A tyrosine on one of the target's helices is the hub of today's site, and all three binding loops of our nanobody reach it. The target is a (2Fe-2S) ferredoxin domain-containing protein. Every structure and every shift in binding we discuss comes from computation, with nothing measured at the bench.

Here is the target: MVIVEVCIGTDCHSKGAYELVRALKSLVKKNNLNDQVVIKGTFCVGHCTKAVSVKVDHDRIYSVEPEKAEEFFNECIKGNLELCRI

And here is the starting nanobody: QVQLVESGGGVVQPGRSLRLSCAASGSGFRPAYEGWYRQAPGKQRELVASIIIFDGRINYADSVKGRFTISRDNSKNTMYLQMNSLKPEDTAVYYCYAETYRESGNTFDYTGDYWGQGTQVTVSS

A model of the two together, with the target as the first chain:
């Protein structure tokens, strides 16, 4: 089970954060990954980034532009996490 | 569980106004996102207007900007769509939609999505 936490709090850059949540949830559904991936919101991931802060598996924090949701999903959630850059 | 019930649809002449209501029932209704969608015969269901509850951001389809206004009365758990300057192209079944959440410690669990049954809006001379 991969847990993806998208920061929706006001302490970090969160513009477009819920749009990112919606996009990621749609991608999980389209790829039949509902049993393997959970998309959650959070007020604080512990670190701010330039774009929307996303924590994966309680481990790595990524900076994700909402417009690049599909790229992030394919590379960092669906694919091999070790290949995901920044 | 959560139920969404639309009201306010009807038959009106072009240029007139209607106000749709979407009442939510069920204890613990906590929306993260609410929206109005519509579906004309033979067409796909399309977004008309939405509001993201966490930050108050409102979006409208280009075809309704300046004519329709989405709003919410939090005390009544009711969402509204004020539809002014109605055109025949606005004829459709209008659905309200909500995505809900539950707080769990520092996180939000997205608990479900719900559709209303739809209300018919017909704009015809």

Numbering runs sequentially along each chain, with no antibody scheme applied. Our tyrosine is the target's Y18. Around it gather the binder's A32 and Y33 from CDR1, I52 and F54 from CDR2, and E99 and Y110 from CDR3. On the same helix, the target's E19 and R22 form salt bridges with the binder's R57 and E99, respectively.

Beside the helix runs a target strand carrying K40, G41 and T42, followed by F43 in a loop. CDR3 lies along this stretch, held by backbone hydrogen bonds from N106 and F108. Each trial edits the best design so far, the current lead, and is judged against it. We begin with the starting nanobody in that role.

Trial 1 makes Y33->F and Y110->K, and predicted affinity falls sharply. In the current lead, Y33 rests against the target's Y18 and R22, while Y110 spans from Y18, V21 and K25 on the target's helix to K40 and G41 on its strand. The variant cannot be placed reliably, so we can only infer a cause: a lysine would lose the ring's packing and bring positive charge near the target's lysines.

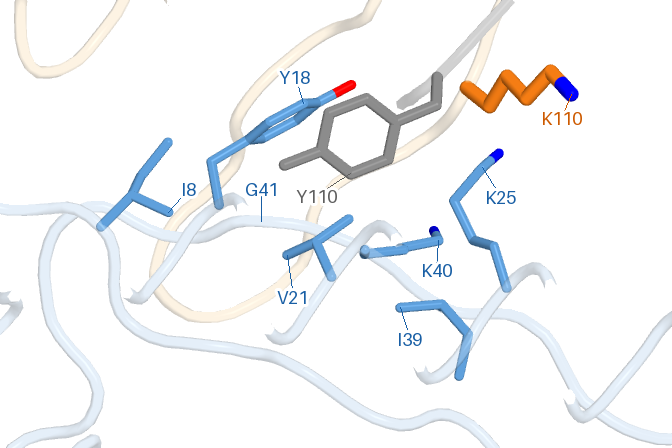
Y110->K is overlaid on the earlier pose near target Y18, V21, K25 and K40, with the old side chain gray, the new one orange and target residues blue. In every panel, a dashed line is a polar contact in that particular model; only those that persist from model to model count as bonds in the text.

Trial 2 pairs D109->A with Y110->F, and predicted binding is essentially unchanged. The binder loses D109's salt bridge to target K40, while F110 still meets the target's Y18, V21 and K40. Elsewhere, binder E99 gains a salt bridge to target K25, and some CDR1 and CDR2 packing on the helix disappears. The hydroxyl at 110 looks dispensable, although gains and losses may be cancelling. We keep the current lead.

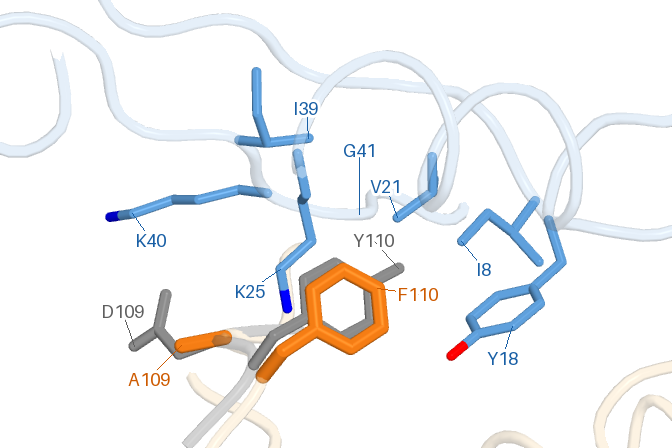
Y110->F and D109->A are shown with target Y18, V21, K25 and K40.

With F108->Y and Y110->K, trial 3 is a far poorer predicted binder. The binder's F108 normally lies against the target's I8, G41 and F43, a largely nonpolar patch where an added hydroxyl may be unwelcome. But there is no trustworthy pose to inspect, and the lysine shared with trial 1 could be reason enough.

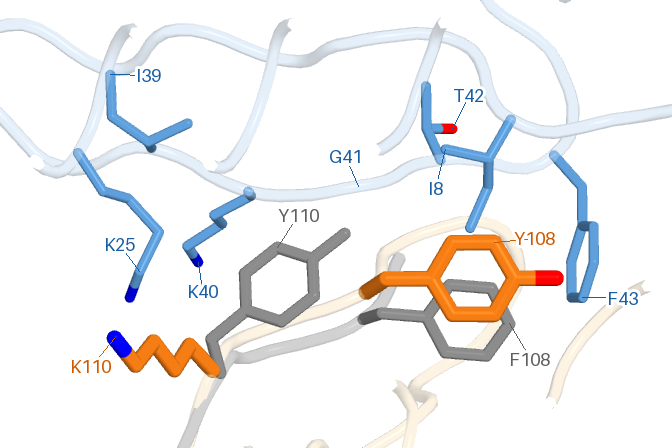
Y110->K and F108->Y are overlaid on the earlier pose beside target I8, K40, G41 and F43.

Trial 4 brings I52->K and Y110->S, and predicted binding is greatly reduced. In the current lead, I52 touches the target's Y18 and E19. You might imagine a lysine pairing with that glutamate, but no dependable complex emerges to support the idea. Serine, meanwhile, is probably too small to bridge helix and strand.

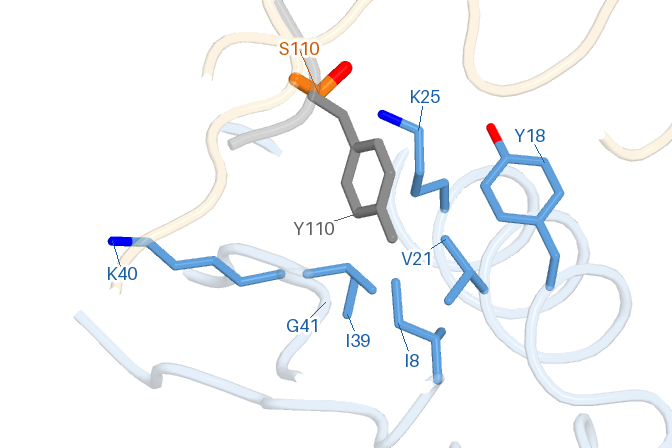
Y110->S is overlaid on the earlier pose among target Y18, V21, K25 and K40.

In trial 5, the combination of F108->D and Y110->L is computed to be strongly unfavorable. Both of these CDR3 rings are gone, and the binder's position becomes uncertain. A carboxylate against the target's I8 and F43 would plausibly be costly, so we cannot tell how leucine alone would do at 110.

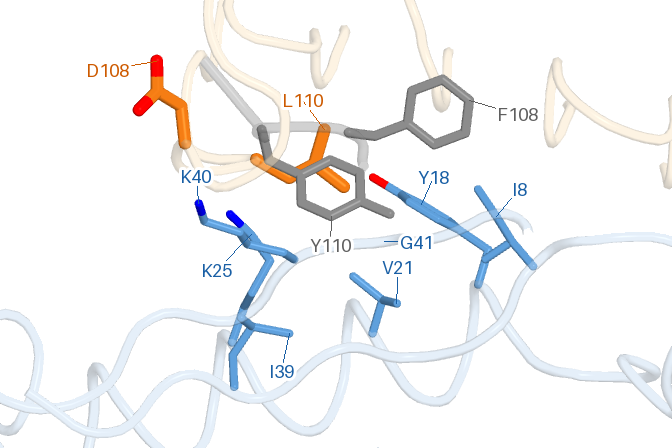
Y110->L and F108->D are overlaid on the earlier pose near target I8, Y18, V21 and G41.

Trial 6 makes F54->I and E99->N, and predicted affinity falls steeply. The binder's F54 ordinarily leans on target I8 and Y18, while its E99 hydrogen-bonds to target Y18 and pairs with R22. Asparagine is shorter and neutral, so it cannot keep that salt bridge. Without a credible pose, the loss of the ring remains just as much a suspect.

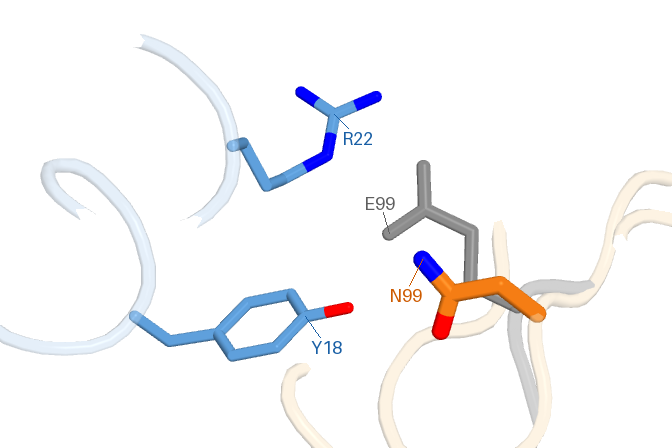
E99->N is overlaid on the earlier pose beside target Y18 and R22.

I52->M and F54->L, in trial 7, give a poorer predicted binder. The original CDR2 side chains both press on the target's Y18, and where their replacements sit is unresolved. Since both remain hydrophobic, the result suggests that shape matters here as well as greasiness.

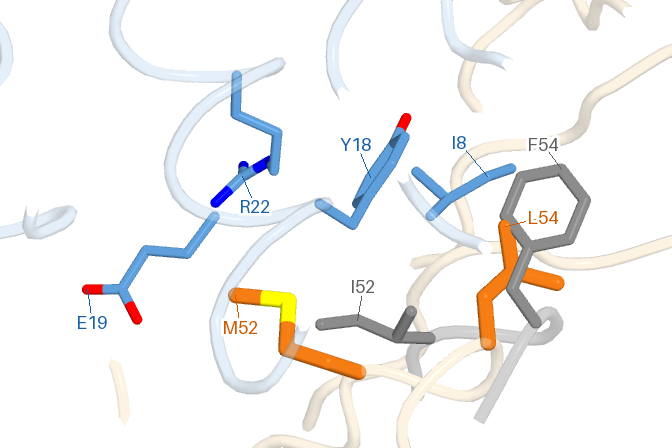
I52->M and F54->L appear with target I8, Y18, E19 and R22.

Trial 8 combines A32->L with Y33->A, and predicted binding is reduced by a wide margin. Both CDR1 positions contact the target's Y18 in the current lead, and the edits shift bulk from one to the other. Leucine may crowd a space that suits alanine, or the missing ring may matter; the modelled complex is too uncertain to decide.

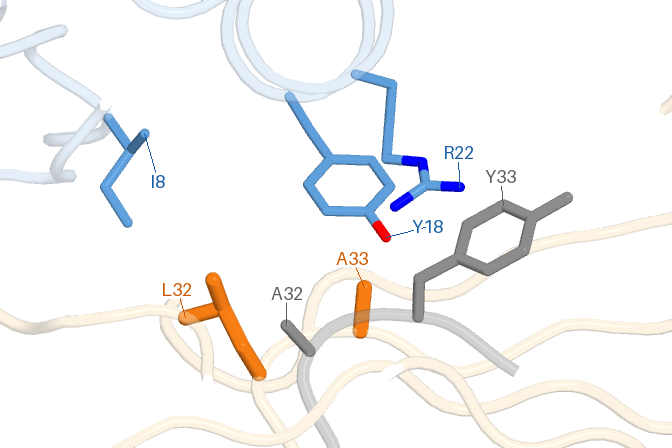
Y33->A and A32->L appear with target I8, Y18 and R22.

For trial 9 we have Y33->F and F108->L, and predicted affinity falls. The first edit removes a hydroxyl near the target's Y18 and R22, and the second puts a smaller side chain where a ring meets its I8 and F43. These are mild substitutions, and with no reliable new contacts, the cause stays open.

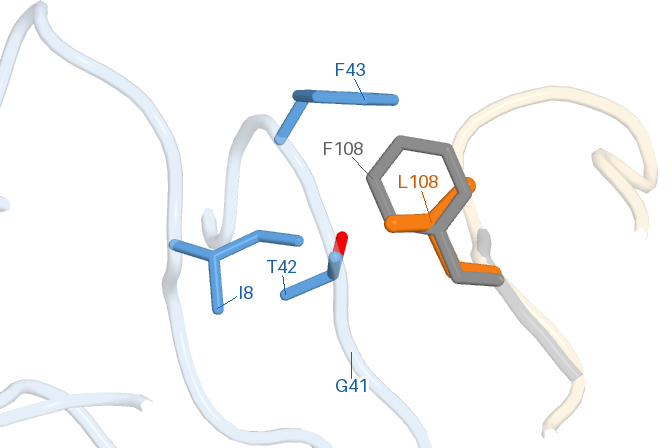
F108->L is shown with target I8, G41, T42 and F43.

Trial 10, Y97->I with Y110->E, is computed to be unfavorable. The binder's Y97, at the base of CDR3, only grazes target R22. A glutamate at 110 might seem to complement the target's K25 and K40, yet the variant finds no convincing placement. Perhaps charge cannot replace a ring lying against the target's Y18 and V21.

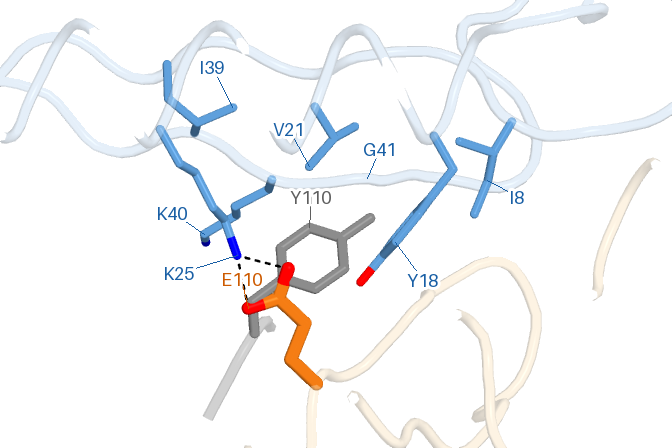
Y110->E is shown among target Y18, V21, K25 and K40.

Trial 11 introduces Y33->S and E99->L, and the result is a much poorer predicted binder. Both original residues engage the target's Y18 and R22. We have no firm picture of the variant, but leucine can supply neither the hydrogen bond nor the salt bridge. As in trial 6, losing the binder's glutamate accompanies a large setback, though neither trial isolates it.

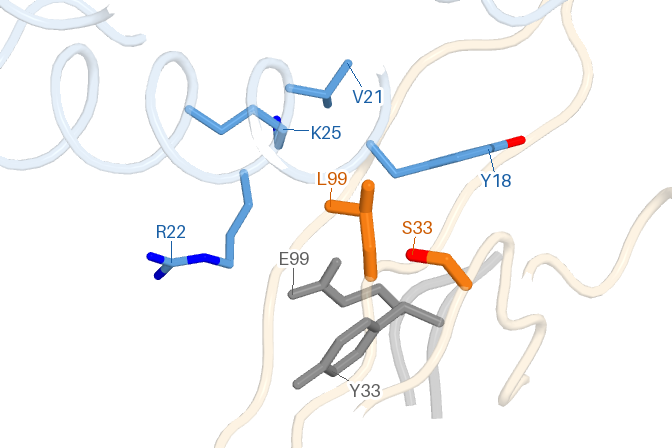
E99->L and Y33->S appear with target Y18, V21, R22 and K25.

In trial 12 the edits are F108->I and Y110->R, and predicted affinity falls a long way. The binder gives up the rings flanking target G41 and has no well-defined pose. Arginine at 110, like lysine before it, would bring positive charge close to the target's K25 and K40, which may mask whatever isoleucine does at 108.

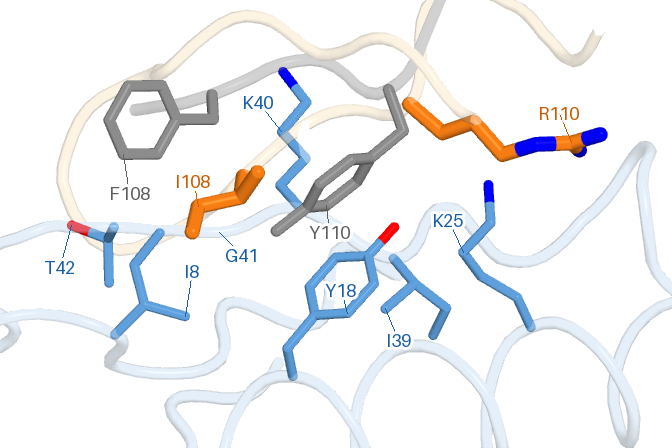
Y110->R and F108->I are overlaid on the earlier pose near target I8, Y18, K25 and K40.

Trial 13 makes A32->F and F108->W, and predicted binding is reduced. Both side chains grow, one facing the target's Y18 and the other its I8, G41 and F43. Larger rings can bury more surface only if there is room. Crowding is a reasonable guess, though the structure is too doubtful to confirm it.

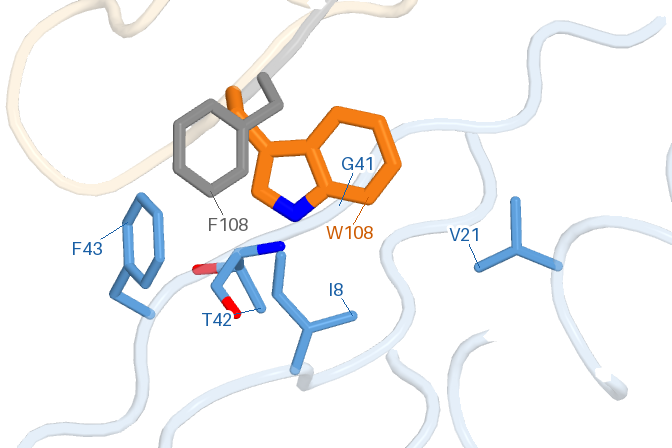
F108->W is shown with target I8, V21, G41 and F43.

T107->I and F108->M make trial 14 a poorer predicted binder. In the current lead, T107 just brushes E5, G41 and T42 on the target's strands. Flexible methionine may fill the neighboring ring's place badly, but the new contacts cannot be established. Our current lead is still the starting nanobody.

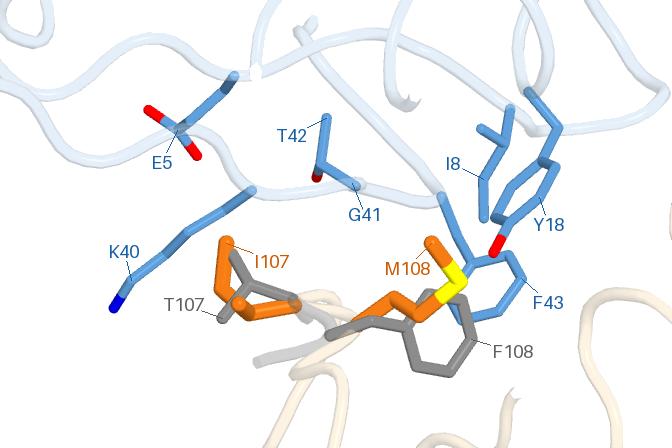
F108->M and T107->I appear with target E5, I8, K40, G41 and F43.

Trial 15 takes A32->S with F54->I, and predicted affinity falls. Serine adds polarity at a small nonpolar contact with target Y18, and isoleucine replaces the ring against target I8 and Y18. The pose is again unsettled. Every variant lacking the binder's F54 has lost ground, which hints that the ring is useful, although a second edit is always present.

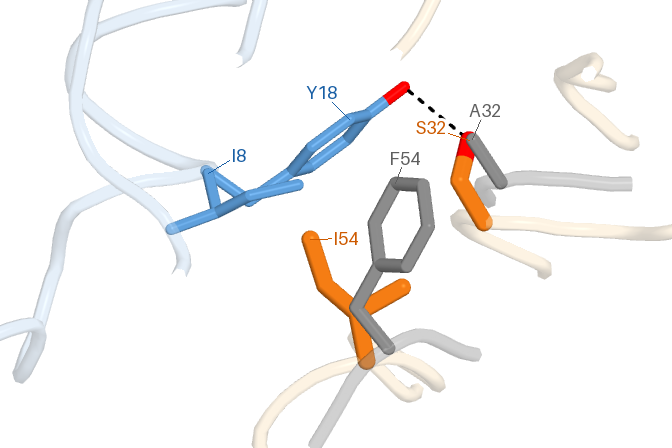
F54->I and A32->S are shown beside target I8 and Y18.

Trial 16 makes T107->I and F108->I, and predicted binding is improved. The binder's I107 now rests against target K40, presumably along the hydrocarbon part of that lysine. I108 keeps the old ring's contacts with target I8, G41 and F43, as well as the backbone hydrogen bond to G41.

Compare trial 14, which differs only at 108: with I107 present, isoleucine does better there than methionine. Isoleucine branches close to the backbone and favors an extended chain, which may suit a loop running along a strand. The same edit appears in trial 12, where the arginine or the absence of I107 may account for the difference. Both isoleucines go forward in the current lead.

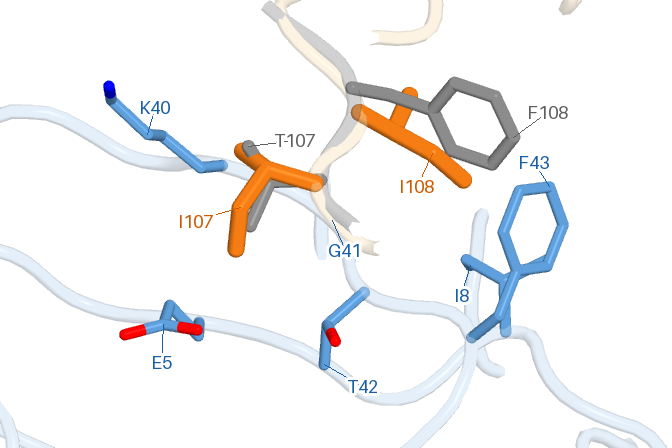
F108->I and T107->I appear with target I8, K40, G41 and F43.

In trial 17 we have E103->V and Y110->F, and predicted affinity rises. The binder's position 103, in CDR3, touches target F43 before and after, and valine is plausibly a better neighbor for that ring than a carboxylate. F110 retains the target's Y18, V21, K40 and G41, though not the contact with I39 that Y110 makes in the current lead. Elsewhere, target R22 gains a hydrogen bond from binder Y97 and a salt bridge from binder D113. We cannot divide the credit, and both edits join the current lead.

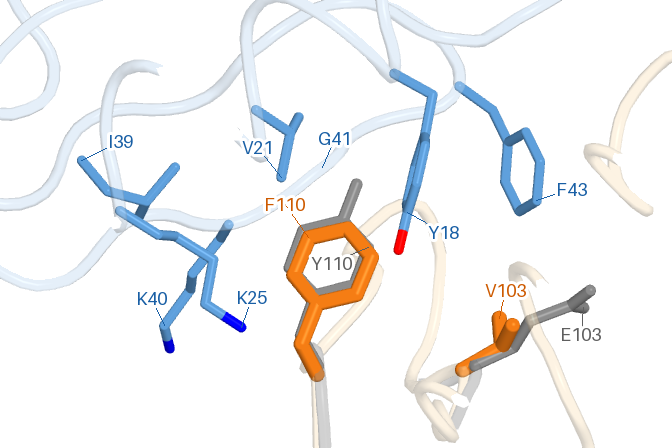
Y110->F and E103->V are shown with target Y18, V21, K40 and F43.

Trial 18, R30->G with D55->S, is computed to be unfavorable. Neither R30 in CDR1 nor D55 in CDR2 has a lasting contact with the target, and afterwards only S55 skims target T10. New contacts appear with the target's K40, F43 and C44, but binder F54 leaves target Y18, and binder R57 loses its salt bridge to E19. The edited residues may help position the loops against the helix. Neither edit is kept.

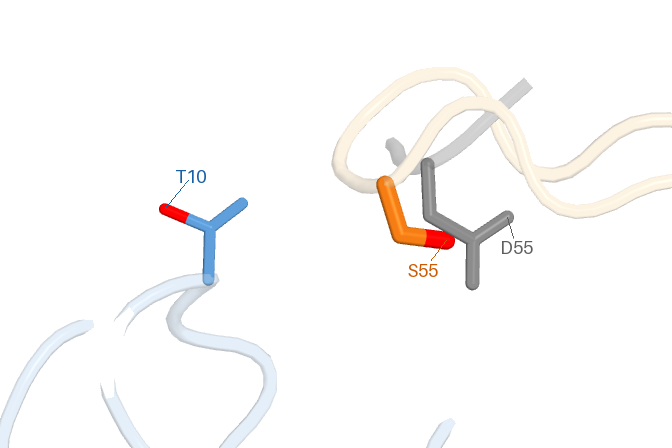
D55->S is shown beside target T10.

With Y33->G and I53->G, trial 19 is a better predicted binder. Y33 lies against target Y18 in the current lead; G33 hardly reaches it, and the binder's A32 settles against it instead. Position 53, in CDR2, has no persistent contact either way. The contacts do not really explain this gain. Glycine may let the loops adopt shapes unavailable to the phenylalanine, alanine and serine tried at 33, but those came with other edits and on an earlier lead. Both glycines are kept.

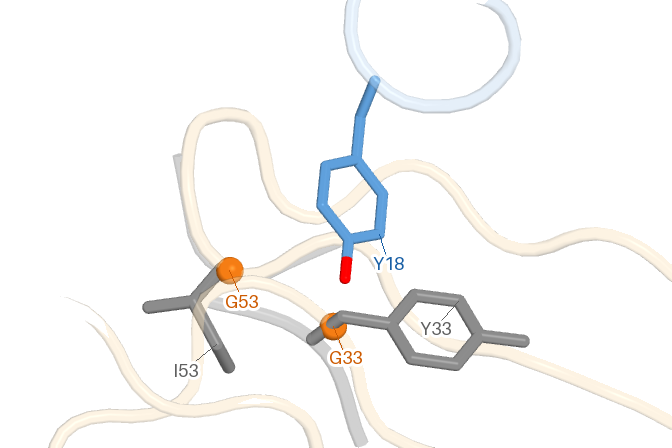
Y33->G and I53->G are shown with target Y18.

That makes trial 19 our best design overall, carrying Y33->G, I53->G, E103->V, T107->I, F108->I and Y110->F. It is a far better predicted binder than the starting nanobody, although confidence in its modelled interface is only moderate.

Here is its sequence: QVQLVESGGGVVQPGRSLRLSCAASGSGFRPAGEGWYRQAPGKQRELVASIIGFDGRINYADSVKGRFTISRDNSKNTMYLQMNSLKPEDTAVYYCYAETYRVSGNIIDFTGDYWGQGTQVTVSS

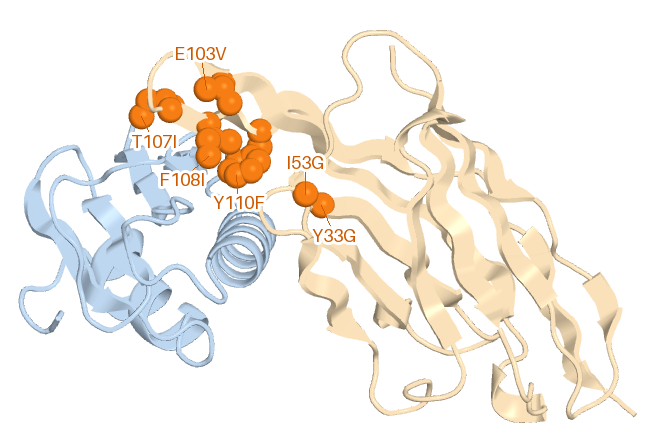
The whole final complex is shown with the target pale blue, the binder pale orange and the side chains that differ from the start as orange spheres.

So what does this target want? At the helix, the predictions favor surrounding its Y18 with nonpolar binder residues: a small A32, a branched I52, and rings at 54 and 110. The ring at 110 also reaches across to the strand and needs no hydroxyl. Polar partners complete this side, with binder E99 engaging target Y18, R22 and K25, binder Y97 and D113 holding R22, and binder R57 and N59 meeting E19.

Along the strand, the predictions favor backbone hydrogen bonds from binder positions 106 and 108, supported by compact, branched hydrophobic side chains. V103 meets the target's F43, I108 its I8 and F43, and I107 its K40, which also pairs with the binder's D109.

They lean against charged or tiny residues at binder position 110, losing the acid at 99 or the ring at 54, extra bulk at 32, and an acid or a larger ring at 108. They also favor glycines at 33 and 53 together, for reasons the contacts leave unclear. Because the edits all come in pairs, take these as patterns across the predictions, with the share of any single residue less certain.